Nanobody mutations at the interface with Immunity protein 70

The target is Immunity protein 70 from Microbacteriaceae, possibly a single domain of it: MPSFRVGPISYTVGRADFLGSFFDTITVRLEDGSRGSRYPILASFYTAGELSSATAAIARDELRDVVDALSAFLPTDVVWDADDSTRRPPWGDEIAPSILTLADYHVTADGRRLHEVLDTALDASVRVQRPLRIA

The starting binder is a nanobody, numbered sequentially along its chain: QVQLVESGGGSVQAGGSLRLSCAASGYYDSIDVMAWFRQAPGKGDERVAVINFKKGLSNYADSVKGRFTISQDNAKNTVYLQMNSLKPEDTALYYCASRDKDSVSPGDANWGQGTQVTVSS

This is the structural model for those sequences.
């Protein structure tokens, strides 16, 4: 199962298809299907599996804009596979009523909002000057 | 704490219009997103519309697109739901919710009490 890693620090994420859904949702809803056209640093992080500490601050700015933009979508607008729109989440498609927007849809295996976990990992990468990796 | 109070519900014949209001009080600075839900008799909650104040963007459930419009006033303490071309299927308790920035739990929200909308044939 993927995690975010900054040196010895590991941040719980979840399944690979769950993580992919977050980035596929960005691509489909915010980038008209052209990955990285609006958020190139986040797209590069996902596709390469790592991001240098030098660009982590830029990624944080991109992530902030992503969260603001996804907050104007219903959580039912989530995308599970940008290449197969019929793909459904493996745990079912019920969404708790207290999840108001798409920005809040992705919750990590340990119960935290994925975008907050990613922001925490990016901040750690900047502070300790180590790359952020998907492990 | 943010408190939400809905108003503007009532009875109307099919094809008619209503405008609902959701007034927020308390910690206004904690609200960046508001949403409208509805609960029809014997059914679960349906998400109807959402607005992001910071970006000025809104989105709708497919069942209401083109008929309903969510908006806010300049003071950003009241959100409206303009409902046009109403159908009997729109009969429901309509209530608003806001995102609570002060919560530490994912998906926490503030909820209003609701206002009843009844659309007769």
């Amino acid at each position: 199962m993927p995690s975010f890693r900054v040196g010895p620090i590991s941040y719980t994420v979840g399944r690979a298809d769950f993580l992919g859904s977050f980035f596929d949702t960005i691509t489909v809803r915010l980038e008209d299907g052209s990955r990285g056209s609006r958020y190139p640093i986040l797209a590069s992080f996902y596709t390469a599996g790592e991001l240098s500490s030098a660009t982590a601050a830029i990624a944080r700015d991109e992530l902030r804009d992503v969260v603001d933009a996804l907050s104007a979508f219903l959580p039912t607008d989530v995308v599970w596979d940008a290449d197969d729109s019929t793909r459904r989440p493996p745990w079912g498609d019920e969404i708790a009523p207290s999840i108001l927007t798409l920005a809040d849809y992705h919750v990590t295996a340990d119960g935290r909002r994925l975008h907050e976990v990613l922001d925490t990992a990016l901040d750690a990468s900047v502070r300790v000057q180590r790359p952020l990796r998907i492990a | 704490q943010v408190q939400l109070v809905e108003s503007g519900g009532g009875s109307v014949q099919a094809g008619g219009s209503l405008r609902l209001s959701c007034a927020a009080s308390g910690y206004y600075d904690s609200i960046d997103v508001m949403a409208w839900f509805r609960q029809a008799p014997g059914k679960g909650d349906e998400r109807v519309a959402v607005i992001n104040f910071k970006k000025g963007l809104s989105n709708y459930a497919d069942s209401v697109k083109g008929r309903f419009t969510i908006s806010q006033d300049n003071a950003k303490n009241t959100v409206y739901l303009q409902m046009n071309s109403l159908k009997p299927e729109d009969t429901a308790l309509y209530y608003c919710a806001s995102r609570d920035k002060d919560s530490v739990s994912p998906g926490d929200a503030n909820w209003g009490q609701g206002t009843q909308v009844t659309v007769s044939s």

All structures and binding outcomes here are computed predictions, and none comes from an assay.

What happens when the starting binder takes V to F at position 50 and G to H at position 107? V50, in CDR2, rests against the target's A72, F73 and L74, while the backbone of G107, in CDR3, hydrogen-bonds to target S98. The modelled interaction gets weaker, so the starting design remains the baseline. The variant has no reliable placement on the target. Either larger side chain could be crowding the interface.

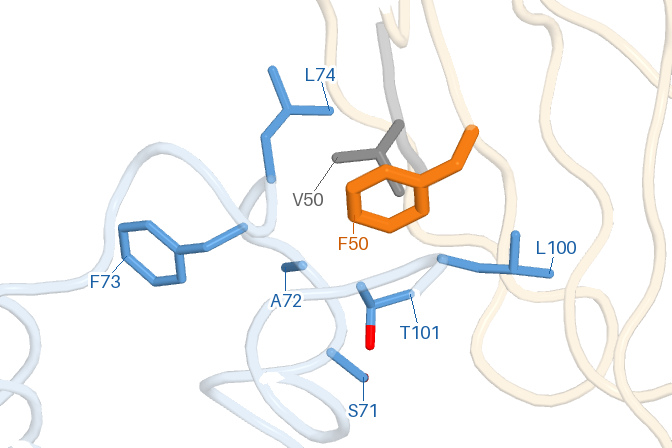
V to F at position 50 is shown near target A72, F73 and L74, with the old side chain gray, the new one orange and the target's residues blue. The close-ups each come from a single predicted structure, whose polar contacts are dashed; a bond that most other predictions lack is treated as absent in the text.

How does G to D at position 107 fare alone? It replaces the same glycine that bonds to target S98. The modelled interaction is about as strong as before, and the baseline stays. The aspartate also hydrogen-bonds to S98, which suggests an even exchange of one polar contact for another.

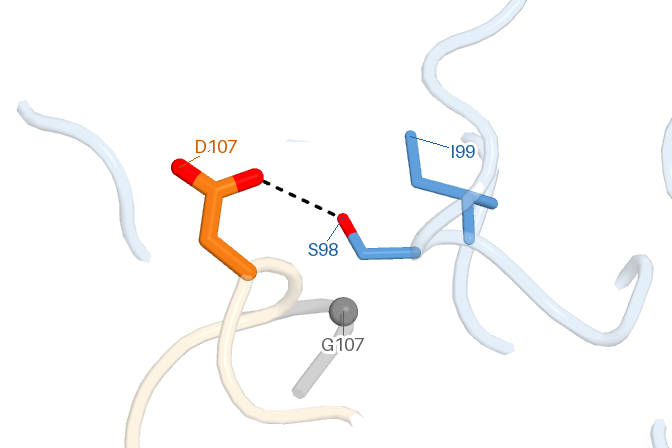
G to D at position 107 is shown beside target S98 and I99.

What about S to G at position 58 with R to L at position 99? S58 in CDR2 only grazes target A72, whereas R99 in CDR3 lies against target D104 and forms a salt bridge with it. This pair weakens the modelled interaction and is dropped. Its pose is uncertain. Leucine cannot pair with an acid, so losing the bridge is a plausible cause, though the glycine may contribute.

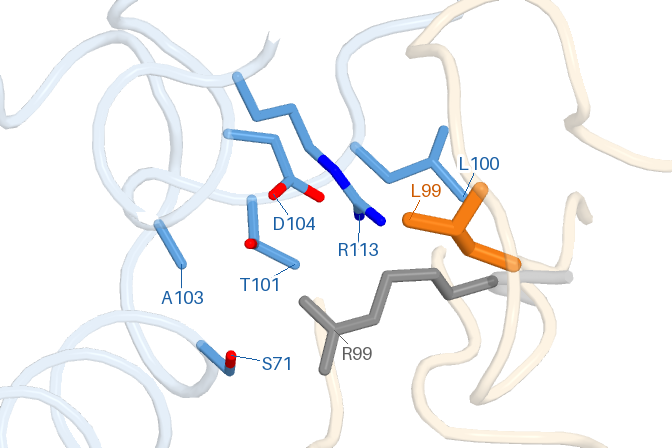
R to L at position 99 is shown near target L100, D104 and R113.

Where do N to V at position 59 and G to N at position 107 lead? N59 in CDR2 hydrogen-bonds to the backbone of target A72 and touches F73, and G107 has its bond to target S98. The modelled interaction comes out weaker, leaving the baseline in place. No dependable pose emerges. Valine lacks asparagine's hydrogen-bonding amide, which may matter, but this round cannot separate the mutations.

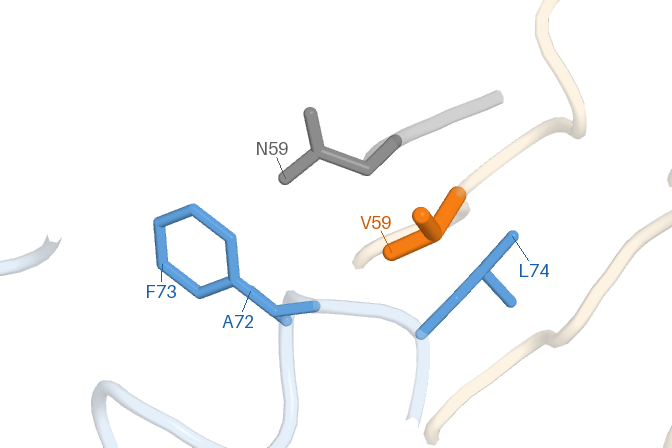
N to V at position 59 is shown beside target A72, F73 and L74.

What follows from V to T at position 104 and P to V at position 106, both in CDR3? The binder's V104 has no consistent partner, and P106 leans on the target's V107 and R113. The modelled interaction gets stronger, and both mutations enter the baseline. T104 brushes R113. V106 touches target I99 and V107 and makes a backbone hydrogen bond to S98, while binder G107 loses its own. Replacing proline frees a backbone NH and may let the loop settle better, although the threonine could share the credit.

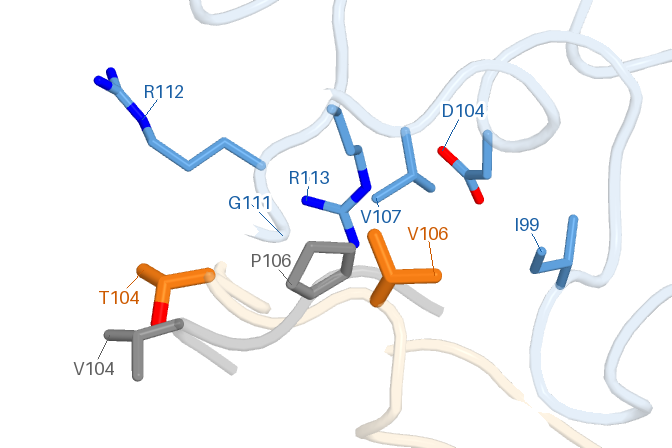
P to V at position 106 and V to T at position 104 are shown near target I99, V107 and R113.

What does A to F at position 97 do? This alanine, at the base of CDR3, sits against target L100. The modelled interaction becomes much weaker, and the alanine is kept. The variant cannot be placed with confidence. Since this is the only mutation, the likely explanation is that there is no room for a ring beside L100, however well the two match chemically.

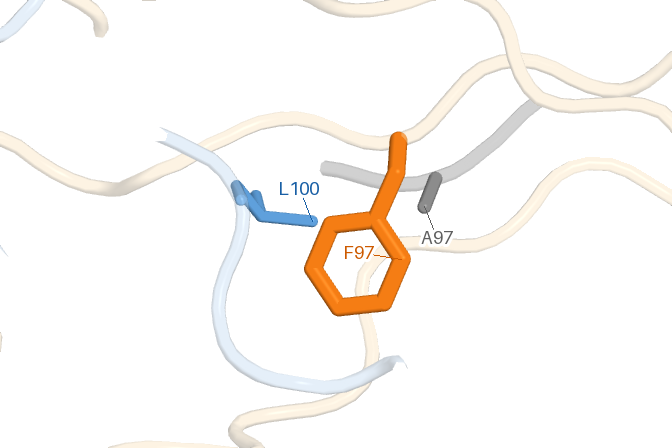
A to F at position 97 is shown next to target L100.

How does the binder respond to D to Y at position 32? D32, in CDR1, makes no lasting contact with the target. Here the modelled interaction strengthens, and Y32 joins the baseline. The tyrosine hydrogen-bonds to target D68 and S71 and rests on S71, although binder V106 loses its bond to S98. Tyrosine probably suits this helix because it reaches the surface and offers a hydroxyl, while also removing a negative charge near the acidic D68.

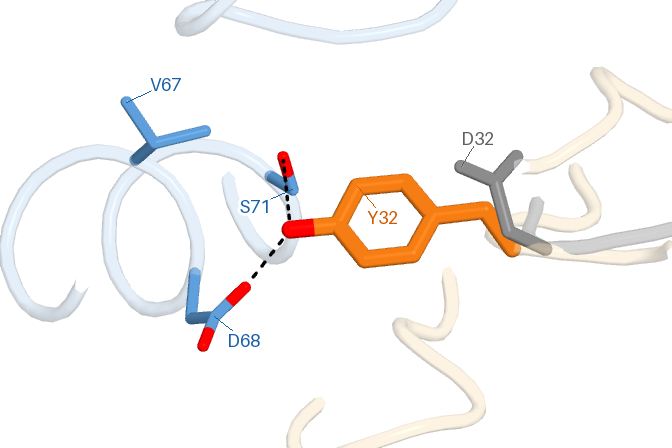
D to Y at position 32 is shown beside target V67, D68 and S71.

What comes of S to K at position 105 with G to I at position 107? The backbone of S105 hydrogen-bonds to target R113, and G107 now only skims target S98. The result is a weaker modelled interaction, so neither is kept. K105 hardly reaches R113, and I107 adds nothing at S98. The binder's S103 also loses its bond to R113, and V106 leaves target V107. A lysine near an arginine may be unsettling the loop, as may the bulky isoleucine.

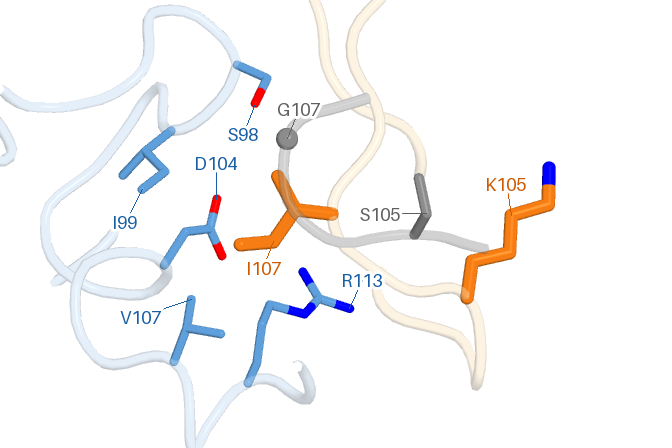
G to I at position 107 and S to K at position 105 are shown near target S98, V107 and R113.

And K to R at position 54 with S to A at position 58? K54 in CDR2 lies along target D68 and forms a salt bridge with it, while S58 is at the fringe of target A72. The modelled interaction weakens, and the baseline holds. R54 keeps the bridge without the close packing, and A58 remains marginal. Binder V50 loses target A72, and binder S103 its bond to R113. Preserving the charge seems insufficient, but the contacts give no clear cause.

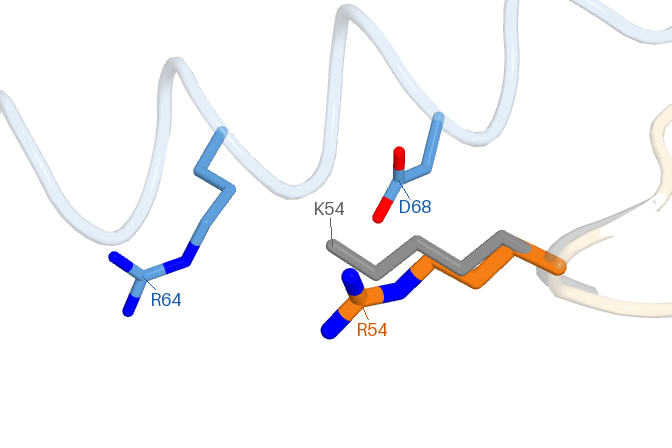
K to R at position 54 is shown near target R64 and D68.

What if CDR1 takes Y to K at position 32 and V to A at position 33? Y32 bonds to the target's D68 and S71, and V33 nestles against its L100 and T101. The modelled interaction is far weaker, and both are discarded. K32 merely brushes V67, forming no salt bridge with D68, and A33 scarcely reaches T101. Giving up hydrogen bonds and nonpolar packing together probably explains the large drop.

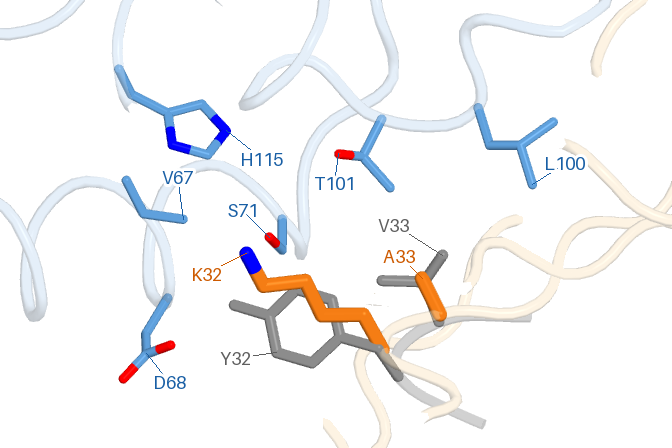
Y to K at position 32 and V to A at position 33 are shown near target V67, D68, S71, L100 and T101.

How do Y to F at position 32 and K to A at position 54 compare with the baseline? Both original residues engage target D68, Y32 through a hydrogen bond and K54 through a salt bridge, and Y32 also bonds to S71. They give a weaker modelled interaction and are set aside. F32 still touches S71 but has no hydroxyl to bond with, and A54 makes no regular contact. Stripping both polar links from D68 may be the cost, though neither is tested alone.

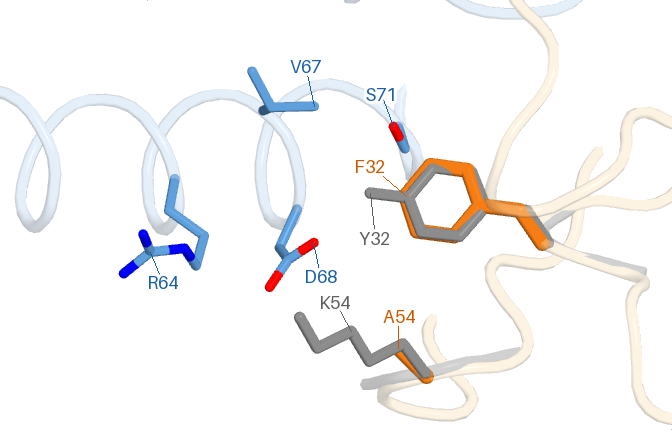
Y to F at position 32 and K to A at position 54 are shown near target V67, D68 and S71.

What is the effect of V to L at position 50 and S to T at position 105? V50 meets the target's A72, F73 and L74, and S105 bonds through its backbone to target R113. The modelled interaction loses strength, so the baseline is unchanged. Both replacements keep those contacts, and binder T104 gains a bond to R113. However, binder N52 loses its bond to the D68 backbone and S103 its bond to R113. Slightly larger side chains may be nudging their neighbours out of position.

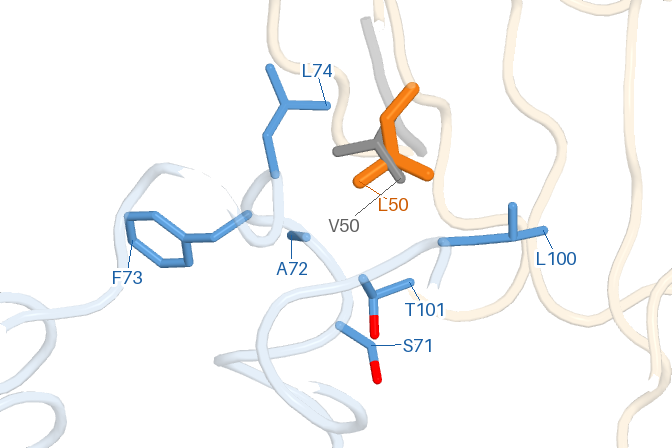
V to L at position 50 is shown beside target A72, F73 and L74.

What happens with N to Y at position 52 and S to F at position 58, both in CDR2? N52 hydrogen-bonds to the backbone of target D68 and touches S71 and A72, while S58 has only glancing contact with A72. A stronger modelled interaction results, making this the new baseline. Y52 bonds to D68 and spreads over D68, S71 and A72, while binder Y32 gives up its D68 bond. F58 stays peripheral. Broader coverage of the helix may explain the gain, but it cannot be assigned to either mutation alone.

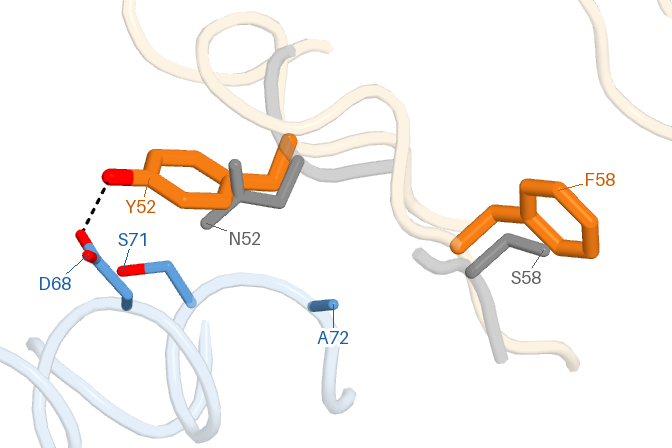
N to Y at position 52 and S to F at position 58 are shown near target D68, S71 and A72.

How about V to W at position 33 with V to Y at position 50? V33 contacts the target's L100 and T101, and V50 its F73 and L74. The modelled interaction weakens sharply, and both valines stay. No trustworthy pose is found. Two large rings probably overfill these spaces, in keeping with the earlier losses in rounds that enlarged position 50.

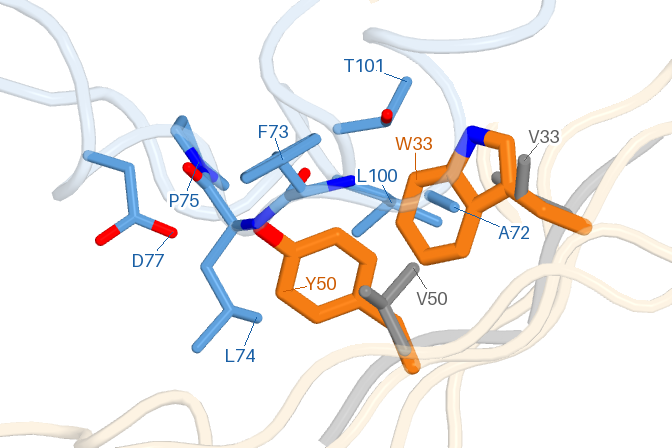
V to Y at position 50 and V to W at position 33 are shown with the variant laid onto the earlier design's pose, near target F73, L74, L100 and T101.

Where do Y to V at position 52 and R to Y at position 99 leave the binder? Y52 covers the target helix and bonds to D68. R99 forms its salt bridge with target D104, despite lying near the positively charged R113. The modelled interaction ends up much weaker, and the pair is not kept. V52 touches just S71 and A72, and binder K54 loses its bridge to D68. Y99 bonds to the backbone of target S98 and L100 and touches L100 and D104, but has no charge. The new bonds may be poor compensation for the lost salt bridges.

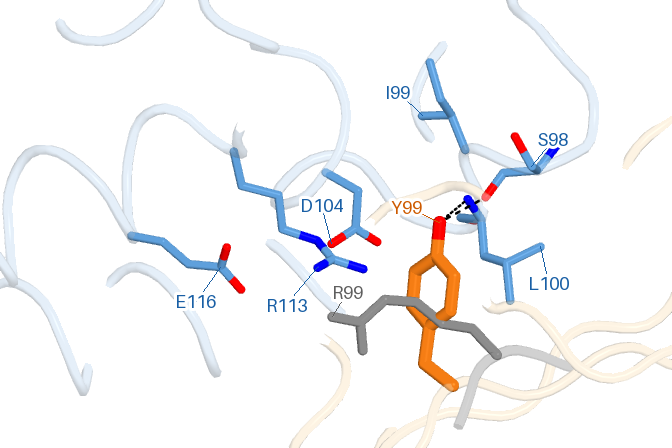
R to Y at position 99 is shown near target S98, L100, D104 and R113.

What do Y to L at position 32 and Y to R at position 52 bring? Y32 rests on and bonds to target S71, while Y52 bonds to target D68 and covers S71 and A72. The modelled interaction gets weaker, and the baseline keeps both tyrosines. L32 has no stable contact. R52 touches S71 and forms a salt bridge with D68, but binder K54 loses its own. The bridge seems simply to change hands, leaving nothing to offset the loss of Y32.

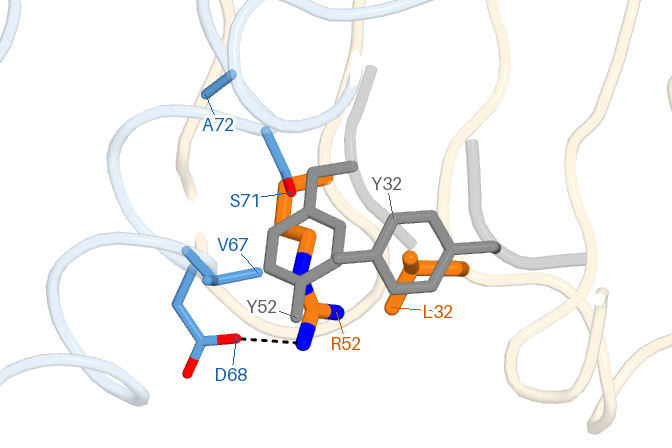
Y to R at position 52 and Y to L at position 32 are shown near target D68, S71 and A72.

What about Y to G at position 52 with K to A at position 54? Both current residues hold target D68, Y52 by a hydrogen bond and packing, K54 by a salt bridge. The modelled interaction grows stronger, and the baseline takes both mutations. G52 only grazes S71 and A72, and A54 sits against D68. Binder Y32 trades its S71 bond for bonds to the backbone of target V67 and D68, and now touches V67. The smaller residues may give Y32 room to settle against the helix. That would fit the earlier loss with A54, when position 32 had no hydroxyl.

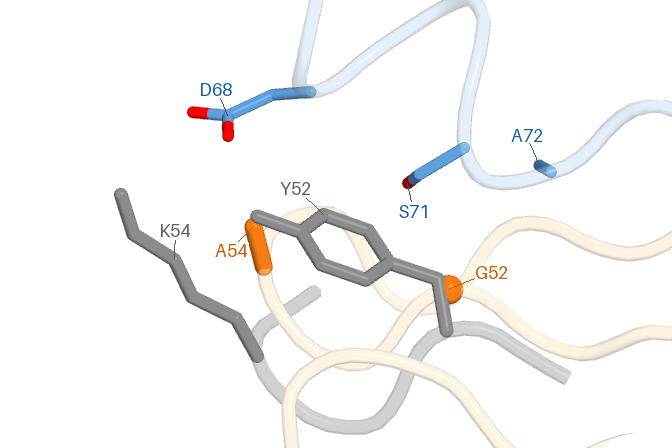
Y to G at position 52 and K to A at position 54 are shown near target D68, S71 and A72.

How do Y to F at position 32 and R to H at position 99 fare? Y32 hydrogen-bonds to the target's V67 and D68, and R99 bridges to target D104 while touching R113. The modelled interaction becomes far weaker, so the baseline stands. F32 still touches V67 and S71 but loses its hydrogen bonds. H99 bonds to target S98, D104 and R113 without a salt bridge, and binder N59 loses its bonds to the A72 backbone. The missing hydroxyl and the missing charge may both contribute.

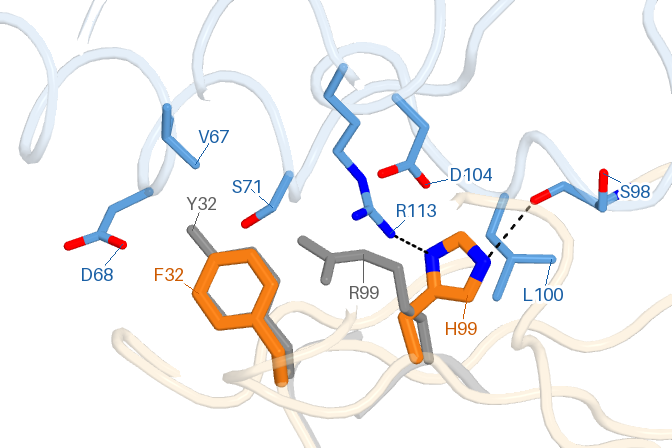
R to H at position 99 and Y to F at position 32 are shown near target V67, D68, S71, D104 and R113.

The best design overall carries Y32, G52, A54, F58, T104 and V106. Its modelled interaction is far stronger than that of the start, and its interface is predicted with confidence. Its sequence is: QVQLVESGGGSVQAGGSLRLSCAASGYYDSIYVMAWFRQAPGKGDERVAVIGFAKGLFNYADSVKGRFTISQDNAKNTVYLQMNSLKPEDTALYYCASRDKDSTSVGDANWGQGTQVTVSS

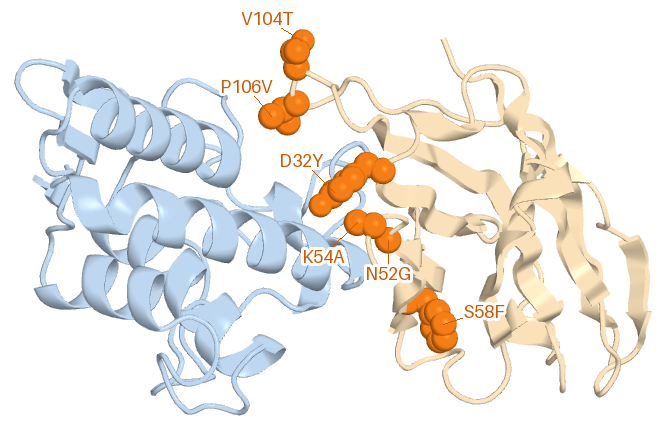
The whole final complex is shown with the target pale blue, the binder pale orange and the side chains that differ from the start as orange spheres.

What does this target want from a binder? Along the target helix from D65 to A72, the predictions favor tyrosine at binder position 32, with its ring against V67 and S71 and hydrogen bonds to V67 and D68. Small residues at binder positions 52 and 54 do best alongside it. Binder K55 supplies a salt bridge to D65, and N59 bonds to the A72 backbone.

Against the target's F73, L74, L100 and T101, the predictions favor compact nonpolar side chains: valine at binder positions 33 and 50 and alanine at 97. The framework contributes too, though it is never mutated here. Binder F37 and W111 cover target P97 and L100, and R47 bonds to the backbone of target I95, A96 and I99.

In CDR3, the predictions favor arginine at position 99 to pair with target D104, and valine at 106, introduced together with T104, against target I99 and V107. Binder S103 and S105 provide hydrogen bonds to R113.

The predictions argue against large rings at binder positions 33, 50 and 97, and against giving up the hydroxyl of Y32 or the charge of R99. Of these warnings, only the one at position 97 rests on a single mutation, and the others are inferred from pairs.